# A nanobody against a bacterial DUF4325 protein

A phenylalanine projects from a helix of the target, a bacterial DUF4325 domain-containing protein. With nearby leucine, isoleucine and valine side chains, it forms a nonpolar patch bordered by charged residues.

The target sequence is: MLIKVKSLVGTSVSSRKDGRKLRRKILDTLANSQESVIVDFGGMEIASVSFLDEGIALLLEDITIEEMGKKVKVINIDELDRKLLNFITLSRKKERDTLQQGE

The binder, a nanobody (VHH), starts as: QVQLVESGGGLVQAGGSLRLSCAASGRPFSRYIVGWFRQAPGKERDIVAAINYSDGSTYYADSVKGRFTISRDNAKNTVYLQMNSLKPEDTAVYYCNADYLRRSGSEADDSWGQGTQVTVSS

Modelled complex:
């Protein structure tokens, strides 16, 4: 299944509201299909921790990092944004591990 | 909402060094990802470096690895960007960004500093 992010939220994104639209679409698509979801950032200008966190990294509240790697594929993203997304995703995983230990 | 005060920009010759500071007020940086971004004239804004304030893990753009170091001082609630071996292509407005990593349902957007100009002459 293909999600064209530009069609969903527009060209420039900087808010968690836009990220929530993307995350909801990903989760609905995964619920309705056994196939992986392709998230296409073609034509996007991303420079937002908030958007990448809310839209992608926060999926870790619903799926494991292993499931994310198998079922959610991000394409046509600038190399810097991909590395930033990976950093945010790992930060989310570490924070969850800390909360489970230190609560 | 955290408020950010940036400092340390200026004019420097190629090969020189600068240290940028980003101090938080209003609330501490705990559970924040703090990043430095830059925007050169006519270019898109790009990430330079980021730090997970809670555990100190860091991330760098390839163009600055080995030259720039992001760090934190928990006592001062401040994040630094040490920029060494500066090149003319590092000329940009540098922005501090802080984003709180909460569970879903948060309505708060990230915070940005006002920006500080860094100019590297050849």
């Amino acid at each position: 299944m293909l999600i064209k992010v530009k069609s969903l939220v527009g060209t420039s994104v900087s808010s968690r509201k836009d990220g929530r639209k993307l995350r909801r679409k990903i989760l609905d698509t995964l619920a309705n299909s056994q196939e992986s979801v392709i998230v296409d950032f073609g034509g996007m200008e991303i420079a937002s921790v908030s958007f990448l966190d809310e839209g992608i990294a926060l999926l870790l509240e619903d799926i494991t990092i292993e499931e994310m790697g198998k079922k959610v594929k991000v394409i046509n993203i600038d190399e810097l944004d991909r590395k930033l997304l990976n950093f945010i995703t790992l930060s989310r995983k570490k924070e969850r591990d800390t909360l489970q230990q230190g609560e | 909402q955290v408020q950010l005060v940036e400092s340390g920009g200026g004019l420097v010759q190629a090969g020189g060094s600068l240290r940028l500071s980003c101090a938080a007020s209003g609330r501490p940086f705990s559970r924040y990802i703090v990043g430095w971004f830059r925007q050169a004239p006519g270019k898109e804004r790009d990430i330079v470096a980021a730090i997970n304030y809670s555990d100190g893990s860091t991330y760098y753009a390839d163009s600055v690895k080995g030259r720039f170091t992001i760090s934190r001082d928990n006592a001062k609630n401040t994040v630094y960007l040490q920029m060494n071996s500066l090149k003319p292509e590092d000329t940009a407005v540098y922005y501090c960004n802080a984003d709180y990593l909460r569970r879903s349902g948060s309505e708060a957007d990230d915070s940005w500093g006002q920006g500080t100009q860094v100019t590297v002459s050849s």

All structures and outcomes here are computed, and none is confirmed by experiment. Residues are numbered sequentially along each chain, without an antibody numbering scheme. Each mutant is compared with the parent sequence, the best design up to that point.

## CDR3 and the helix bearing target Phe87

The first mutant swaps binder Leu101 to Lys in CDR3, the third antigen-binding loop, where the leucine rests against target Ser91 and Arg92. The predicted verdict is a loss. No reliable binding pose emerges, so the reason must be inferred: leucine can lie along the hydrocarbon stem of an arginine, whereas lysine brings a second positive charge.

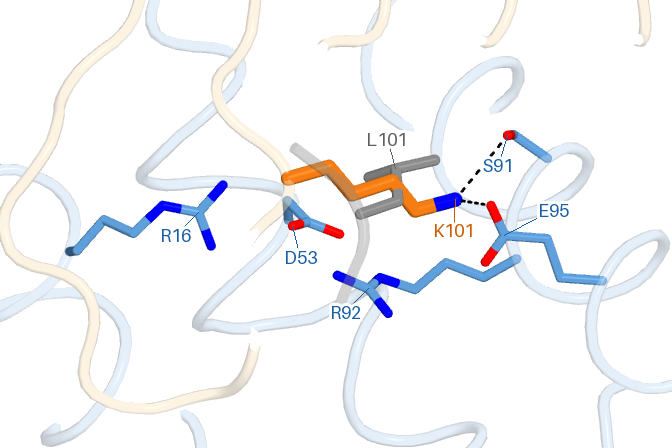
Binder Leu101 to Lys, with the old side chain gray, the new one orange, and target Arg16, Asp53, Ser91, Arg92 and Glu95 blue. Only one of the repeated predictions is pictured each time, with dashes for its possible hydrogen bonds; the description keeps to bonds found in a majority of the models.

The next mutant combines binder Ile51 to Lys, Ser104 to Asn and Ser106 to Asp. Ile51, in CDR2, grazes target Phe87. Ser104 lies against target Leu58 and hydrogen-bonds to target Glu61, while the Ser106 backbone bonds to target Arg20. For predicted binding, the combination is harmful. The mutant cannot be placed with confidence, and no single swap can be blamed.

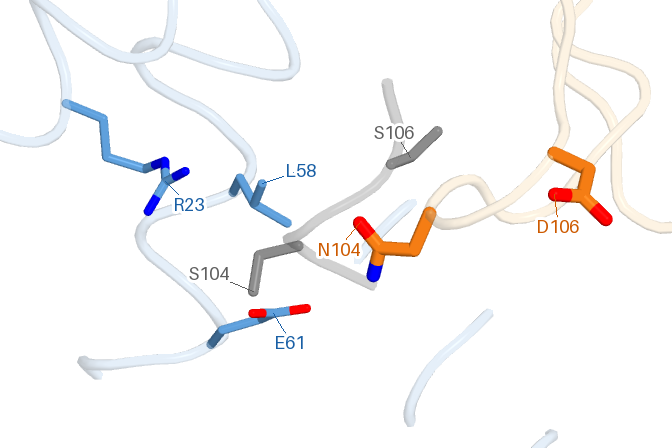
Binder Ser104 to Asn and Ser106 to Asp, laid onto the parent's pose beside target Arg23, Leu58 and Glu61.

Binder Tyr59 to Trp enlarges a CDR2 ring that leans on target Lys83 and Phe87. This variant is predicted to bind about as well as the parent sequence, and tyrosine stays. Tryptophan also reaches target Leu80 and Leu84, but several framework contacts disappear, including the salt bridge from binder Asp62 to target Lys83. The gains and losses may cancel.

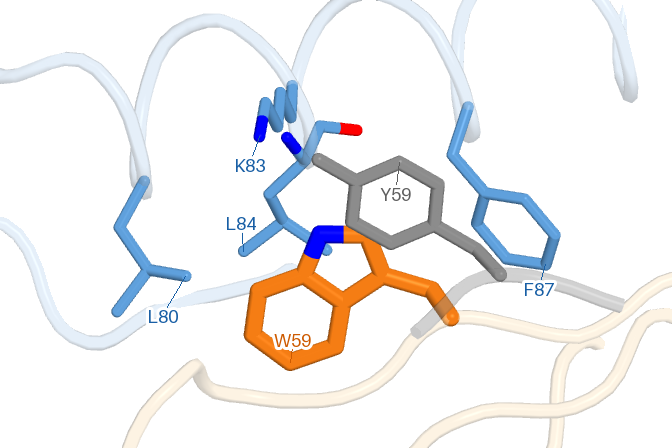
Binder Tyr59 to Trp, with target Leu80, Lys83, Leu84 and Phe87.

Binder Ile51 to Gly, Arg102 to Gln and Glu107 to Trp come together. Ile51 skims target Phe87, the Arg102 backbone hydrogen-bonds to target Arg92, and Glu107 forms a salt bridge with target Arg20. The computed consequence is weakened binding, with no dependable pose. Removing the charge pair or loosening CDR2 with glycine could each contribute.

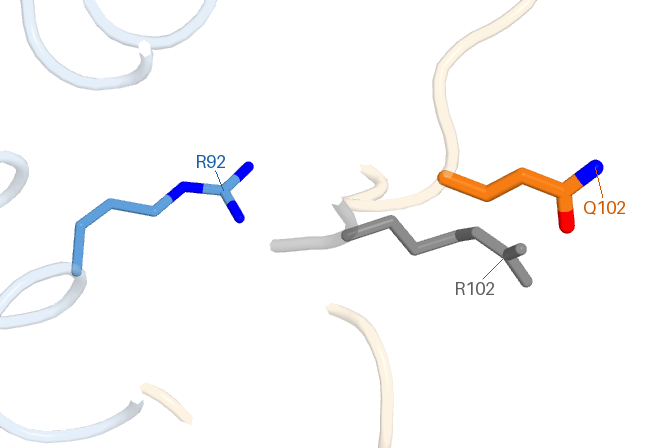
Binder Arg102 to Gln, with target Arg92.

Another mutant swaps binder Ile33 to Leu, Tyr100 to Gln and Arg102 to Trp. Ile33, in CDR1, sits against target Phe87, Ile88 and Ser91. The backbones of the other two bond to target Arg16 and Arg92, respectively. Modeling suggests that these swaps loosen binding relative to the parent sequence. The pose is too uncertain for contacts to explain why.

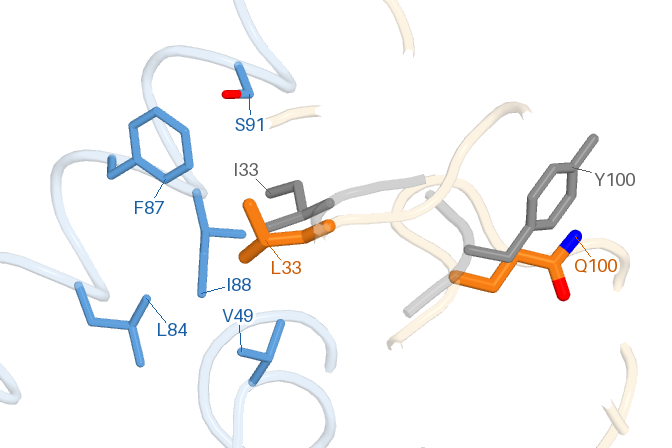
Binder Ile33 to Leu and Tyr100 to Gln, with target Val49, Leu84, Phe87, Ile88 and Ser91.

## CDR3 beside target Leu58 and Glu61

Binder Arg102 to Lys, Ser104 to Ala and Ala108 to Gly each shorten a side chain. Arg102 bonds through its backbone to target Arg92, Ser104 meets target Leu58 and Glu61, and Ala108 brushes target Arg16. With all three swaps included, the binder is expected to outbind the parent sequence, and this mutant becomes the new parent.

Lys102 keeps the backbone bond and gains a salt bridge with target Glu54, although it also approaches the positive target Arg16 and Arg20. Ala104 still touches target Leu58 but holds target Glu61 by its backbone alone. The new charge pair may help, but the gain belongs to the set.

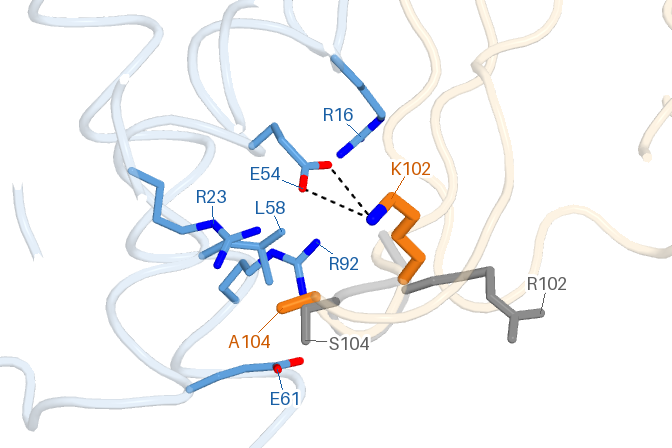
Binder Arg102 to Lys and Ser104 to Ala, with target Arg16, Arg23, Glu54, Leu58, Glu61 and Arg92.

Binder Ala104 to Ser reverses just one of those swaps, at the contact with target Leu58 and Glu61. The computed verdict is a loss, and the pose becomes unreliable. Alanine therefore matters in this background, perhaps because a plain methyl group suits the neighboring leucine better than a polar hydroxyl does.

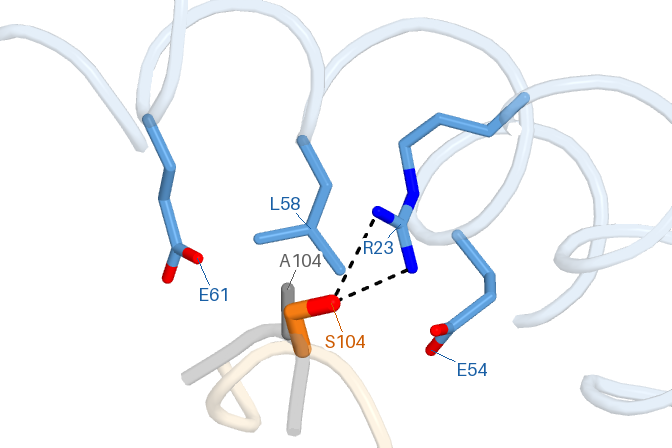
Binder Ala104 to Ser, with target Arg23, Glu54, Leu58 and Glu61.

## The nonpolar patch and its charged border

Binder Ala50 to Phe puts a large ring where a CDR2 methyl group touches target Phe87. For modeled binding, the swap is harmful. The ring reaches target Val49 and Leu84 as well as Phe87, so the contacts alone do not explain the loss. It may crowd a space that alanine already fills adequately.

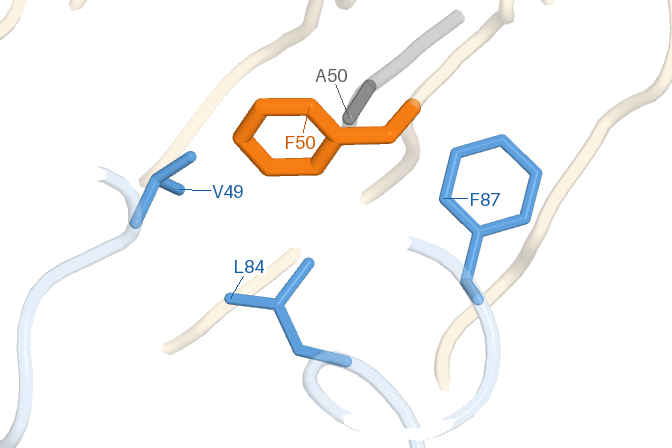
Binder Ala50 to Phe, with target Val49, Leu84 and Phe87.

Binder Tyr100 to Lys changes a CDR3 residue that now only skirts target Arg16, Asp53 and Arg92. The variant is predicted to bind better and is carried forward as the parent sequence.

Lys100 itself makes only glancing contact with target Arg16. Elsewhere, binder Ile33 and Phe37 settle against target Val49 and Ala47, respectively, and binder Lys102 no longer presses on the like-charged target Arg16, though binder Arg31 nears target Arg92. The benefit may be indirect, arising from how the loop seats.

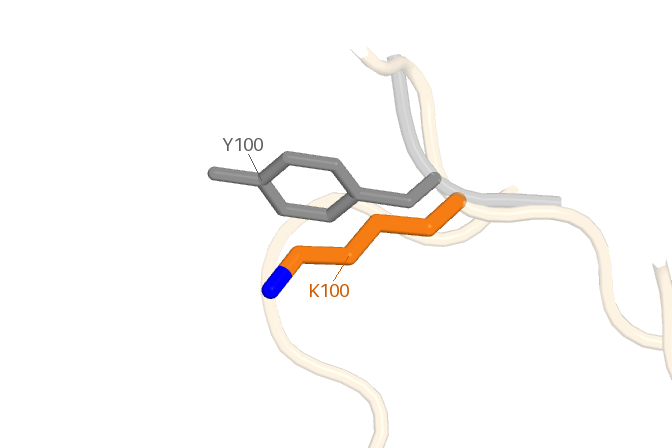
Binder Tyr100 to Lys, with no target residue near enough to be drawn.

Binder Ile51 to Tyr, Asn97 to Asp and Leu101 to Ile make up the next mutant. The first two residues lightly touch target Phe87 and Val49, respectively, and Leu101 rests on target Arg92. The predicted consequence is greatly weakened binding. No trustworthy pose results, and the effects of added bulk, new charge and altered branching cannot be separated here.

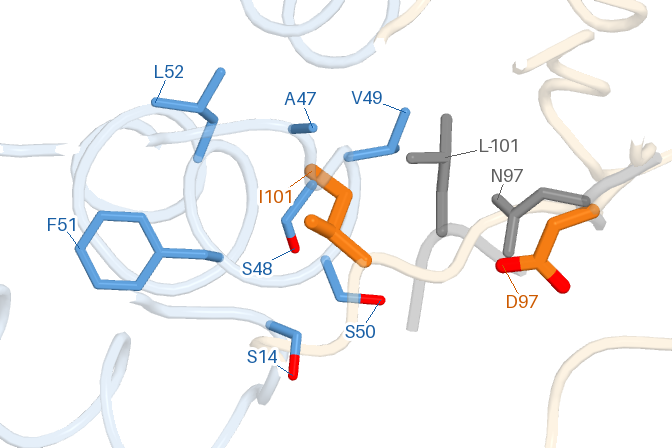
Binder Leu101 to Ile and Asn97 to Asp, laid onto the parent's pose near target Ser14 and Ala47 through Leu52.

## The middle of CDR3

Binder Ala104 to Ser returns, now in the Lys100 background, where alanine still contacts target Leu58 and Glu61. The modeled complex suggests that the swap loosens binding relative to the parent sequence. This time the pose holds, and serine adds a side-chain hydrogen bond to target Glu61. That bond may fail to repay the cost of stripping water from both polar groups.

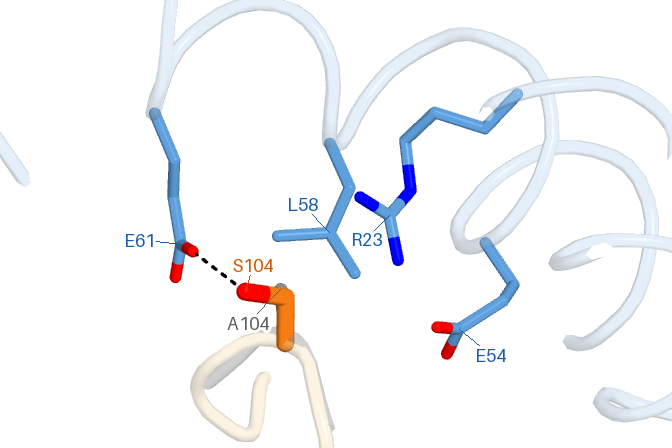
Binder Ala104 to Ser, beside target Arg23, Glu54, Leu58 and Glu61.

Binder Arg103 to Tyr alters a residue at the fringe of target Leu58, Glu61 and Arg92. As long as this swap is included, the binder is expected to underperform the parent sequence. Tyrosine lies against target Glu61, but a neutral ring may be a poor substitute for arginine's longer-range attraction to that carboxylate.

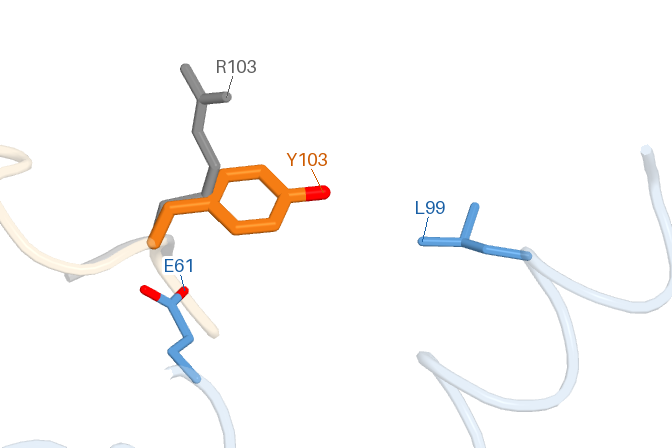
Binder Arg103 to Tyr, with target Glu61 and Leu99.

Binder Lys102 to His, Arg103 to Lys and Gly108 to Asp are combined next. Lys102 has its backbone bond to target Arg92, Arg103 is peripheral, and Gly108 grazes target Arg16. The predicted verdict is a loss. His102 keeps the bond and touches target Arg16, to which the Asp108 backbone also bonds. However, binder Asp99 loses its bond to the backbone of target Ser50 and approaches the negative target Asp53, which may outweigh the additions.

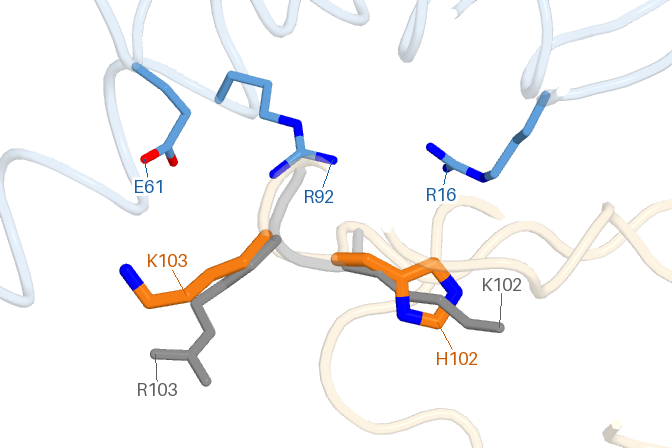
Binder Lys102 to His and Arg103 to Lys, with target Arg16, Glu61 and Arg92.

## Around target Phe87 and Ile88

Binder Ile33 to Leu is now tested alone, where isoleucine nestles among target Val49, Phe87 and Ile88. For predicted binding, the swap is harmful. Leucine retains target Ile88 and picks up Ser91, but gives up close contact with target Val49 and Phe87. Since the two side chains are isomers, this patch probably discriminates by shape.

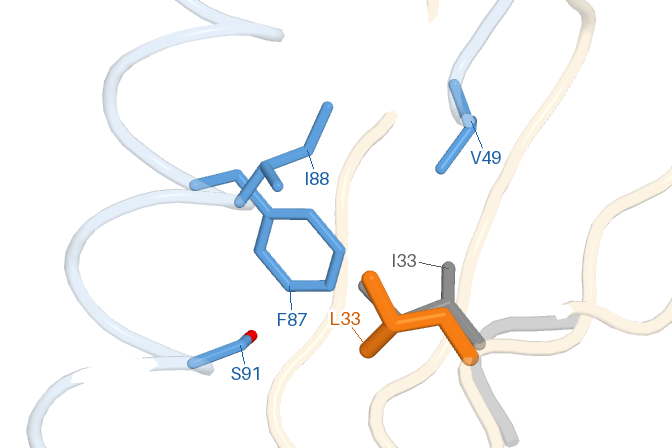
Binder Ile33 to Leu, with target Val49, Phe87, Ile88 and Ser91.

The next mutant joins binder Ser57 to Asn, Asp99 to Phe and Arg103 to Lys. Ser57 and Arg103 make only marginal contacts. Asp99, in CDR3, forms a salt bridge with target Arg16, lies against target Val49 and Ser50, and hydrogen-bonds to the latter. The variant is predicted to bind worse.

Phe99 gives up those polar bonds and reaches target Val49, Asp53 and Ile88, while binder Ile33 loses its hold on target Val49 and Ile88. The ring may be displacing a useful neighbor, although the accompanying swaps leave the cause open.

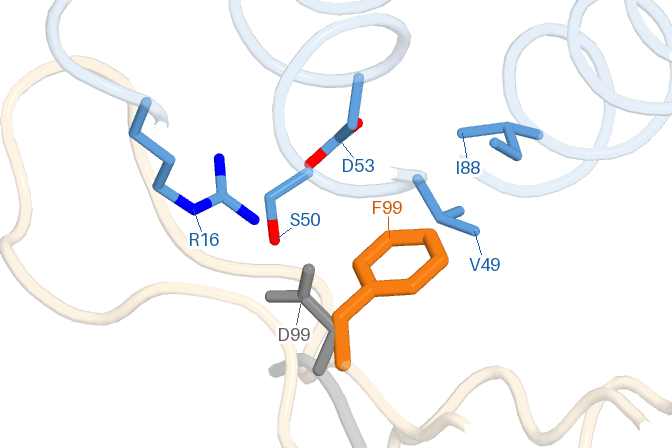
Binder Asp99 to Phe, with target Arg16, Val49, Ser50, Asp53 and Ile88.

Binder Ser57 to Thr adds a methyl group to a CDR2 residue that scarcely reaches target Phe87 and Lys94. The computed consequence is preserved binding, and serine stays. Threonine makes the same faint contacts, so the extra methyl probably has little to press against.

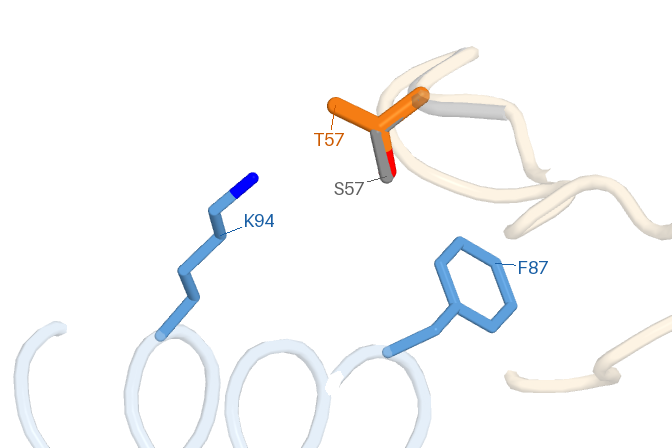
Binder Ser57 to Thr, with target Phe87 and Lys94.

Binder Thr58 to Tyr changes the adjacent residue, which only brushes target Phe87. The modeled complex suggests that this swap greatly loosens binding. Tyrosine makes the same slight contact, while binder Phe37 leaves target Ala47 and binder Asp99 nears target Asp53. These shifts hint at altered seating but do not readily explain so large a loss.

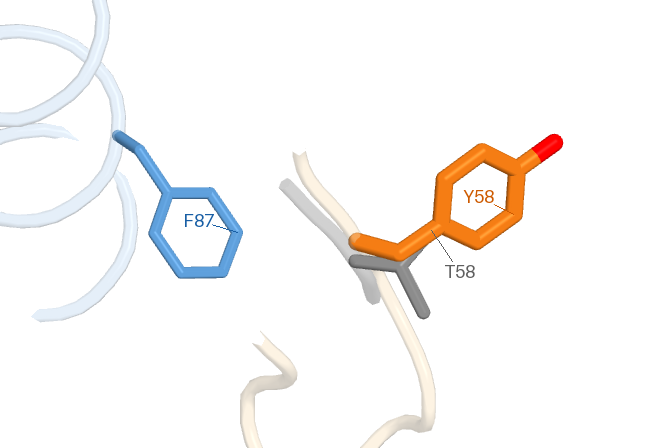
Binder Thr58 to Tyr, with target Phe87.

## CDR3 between target Val49 and Arg92

Binder Leu101 to Ile, on its own, moves the branch point of the side chain resting on target Arg92. With this swap included, the binder is expected to fall far short of the parent sequence. No credible pose is found. Because lysine also fares worse here, the position seems to need leucine's shape as well as its nonpolar character.

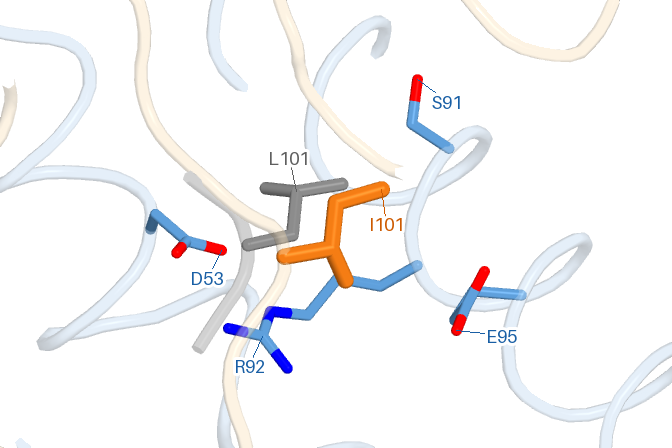
Binder Leu101 to Ile, with target Asp53, Ser91, Arg92 and Glu95.

Binder Asp99 to Val replaces the carboxylate that pairs with target Arg16 and bonds to target Ser50, next to target Val49. The predicted verdict is a gain, and the swap is kept.

Valine fits against target Val49 and Ser50, binder Phe37 gains contact with target Val49, and binder Asp110 takes over the salt bridge to target Arg16. A compact nonpolar residue probably avoids burying a negative charge near target Asp53, without the bulk of phenylalanine.

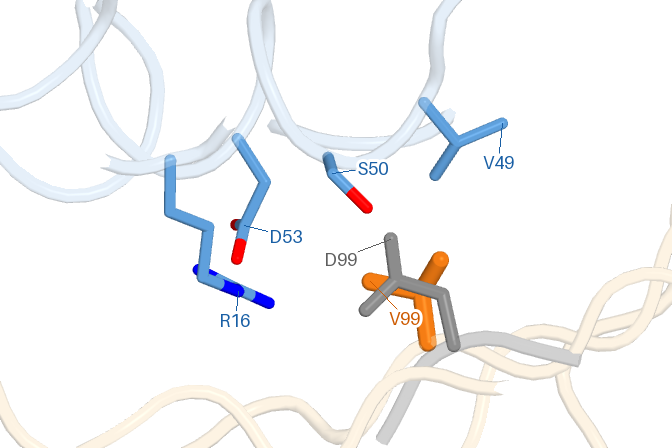
Binder Asp99 to Val, with target Arg16, Val49, Ser50 and Asp53.

## The whole interface

The best design carries binder Asp99 to Val, Tyr100 to Lys, Arg102 to Lys, Ser104 to Ala and Ala108 to Gly, all in CDR3. It is predicted to bind far better than the starting nanobody, through a confidently modeled interface.

Its sequence is: QVQLVESGGGLVQAGGSLRLSCAASGRPFSRYIVGWFRQAPGKERDIVAAINYSDGSTYYADSVKGRFTISRDNAKNTVYLQMNSLKPEDTAVYYCNAVKLKRAGSEGDDSWGQGTQVTVSS

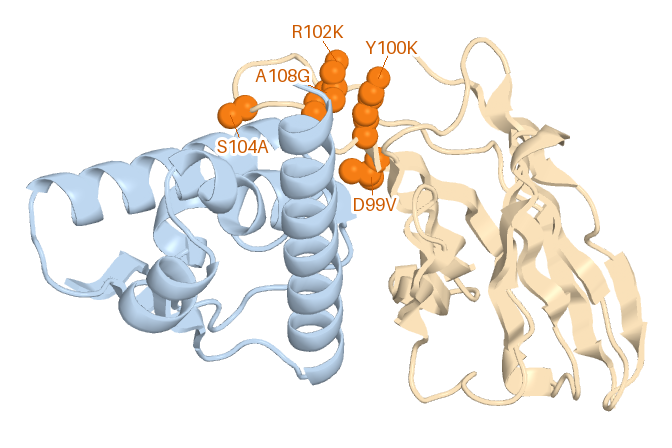
The final complex, with the target pale blue, the binder pale orange and the side chains that differ from the start as orange spheres.

The predictions favor closely fitted nonpolar side chains on the binder: Ile33 against target Phe87 and Ile88, small Ala50 against target Phe87, Val99 against target Val49, Leu101 along target Arg92, and Ala104 beside target Leu58. At binder position 59, tyrosine and tryptophan serve about equally.

Polar contacts surround these residues in the favored model. Binder Arg31, Asp55, Asp62 and Asp110 pair with target Glu95, Lys94, Lys83 and Arg16, respectively, although no mutant tests these pairs directly. The CDR3 backbone bonds to target Arg16, Arg92 and Glu61, and in that loop the predictions prefer Lys100 and Arg103 to tyrosine.

The predictions disfavor phenylalanine at binder position 50, tyrosine at 58, serine at 104, lysine at 101, and exchanging leucine and isoleucine at 33 or 101. On this target, they reward a side chain's size and shape more consistently than an added contact or hydrogen bond.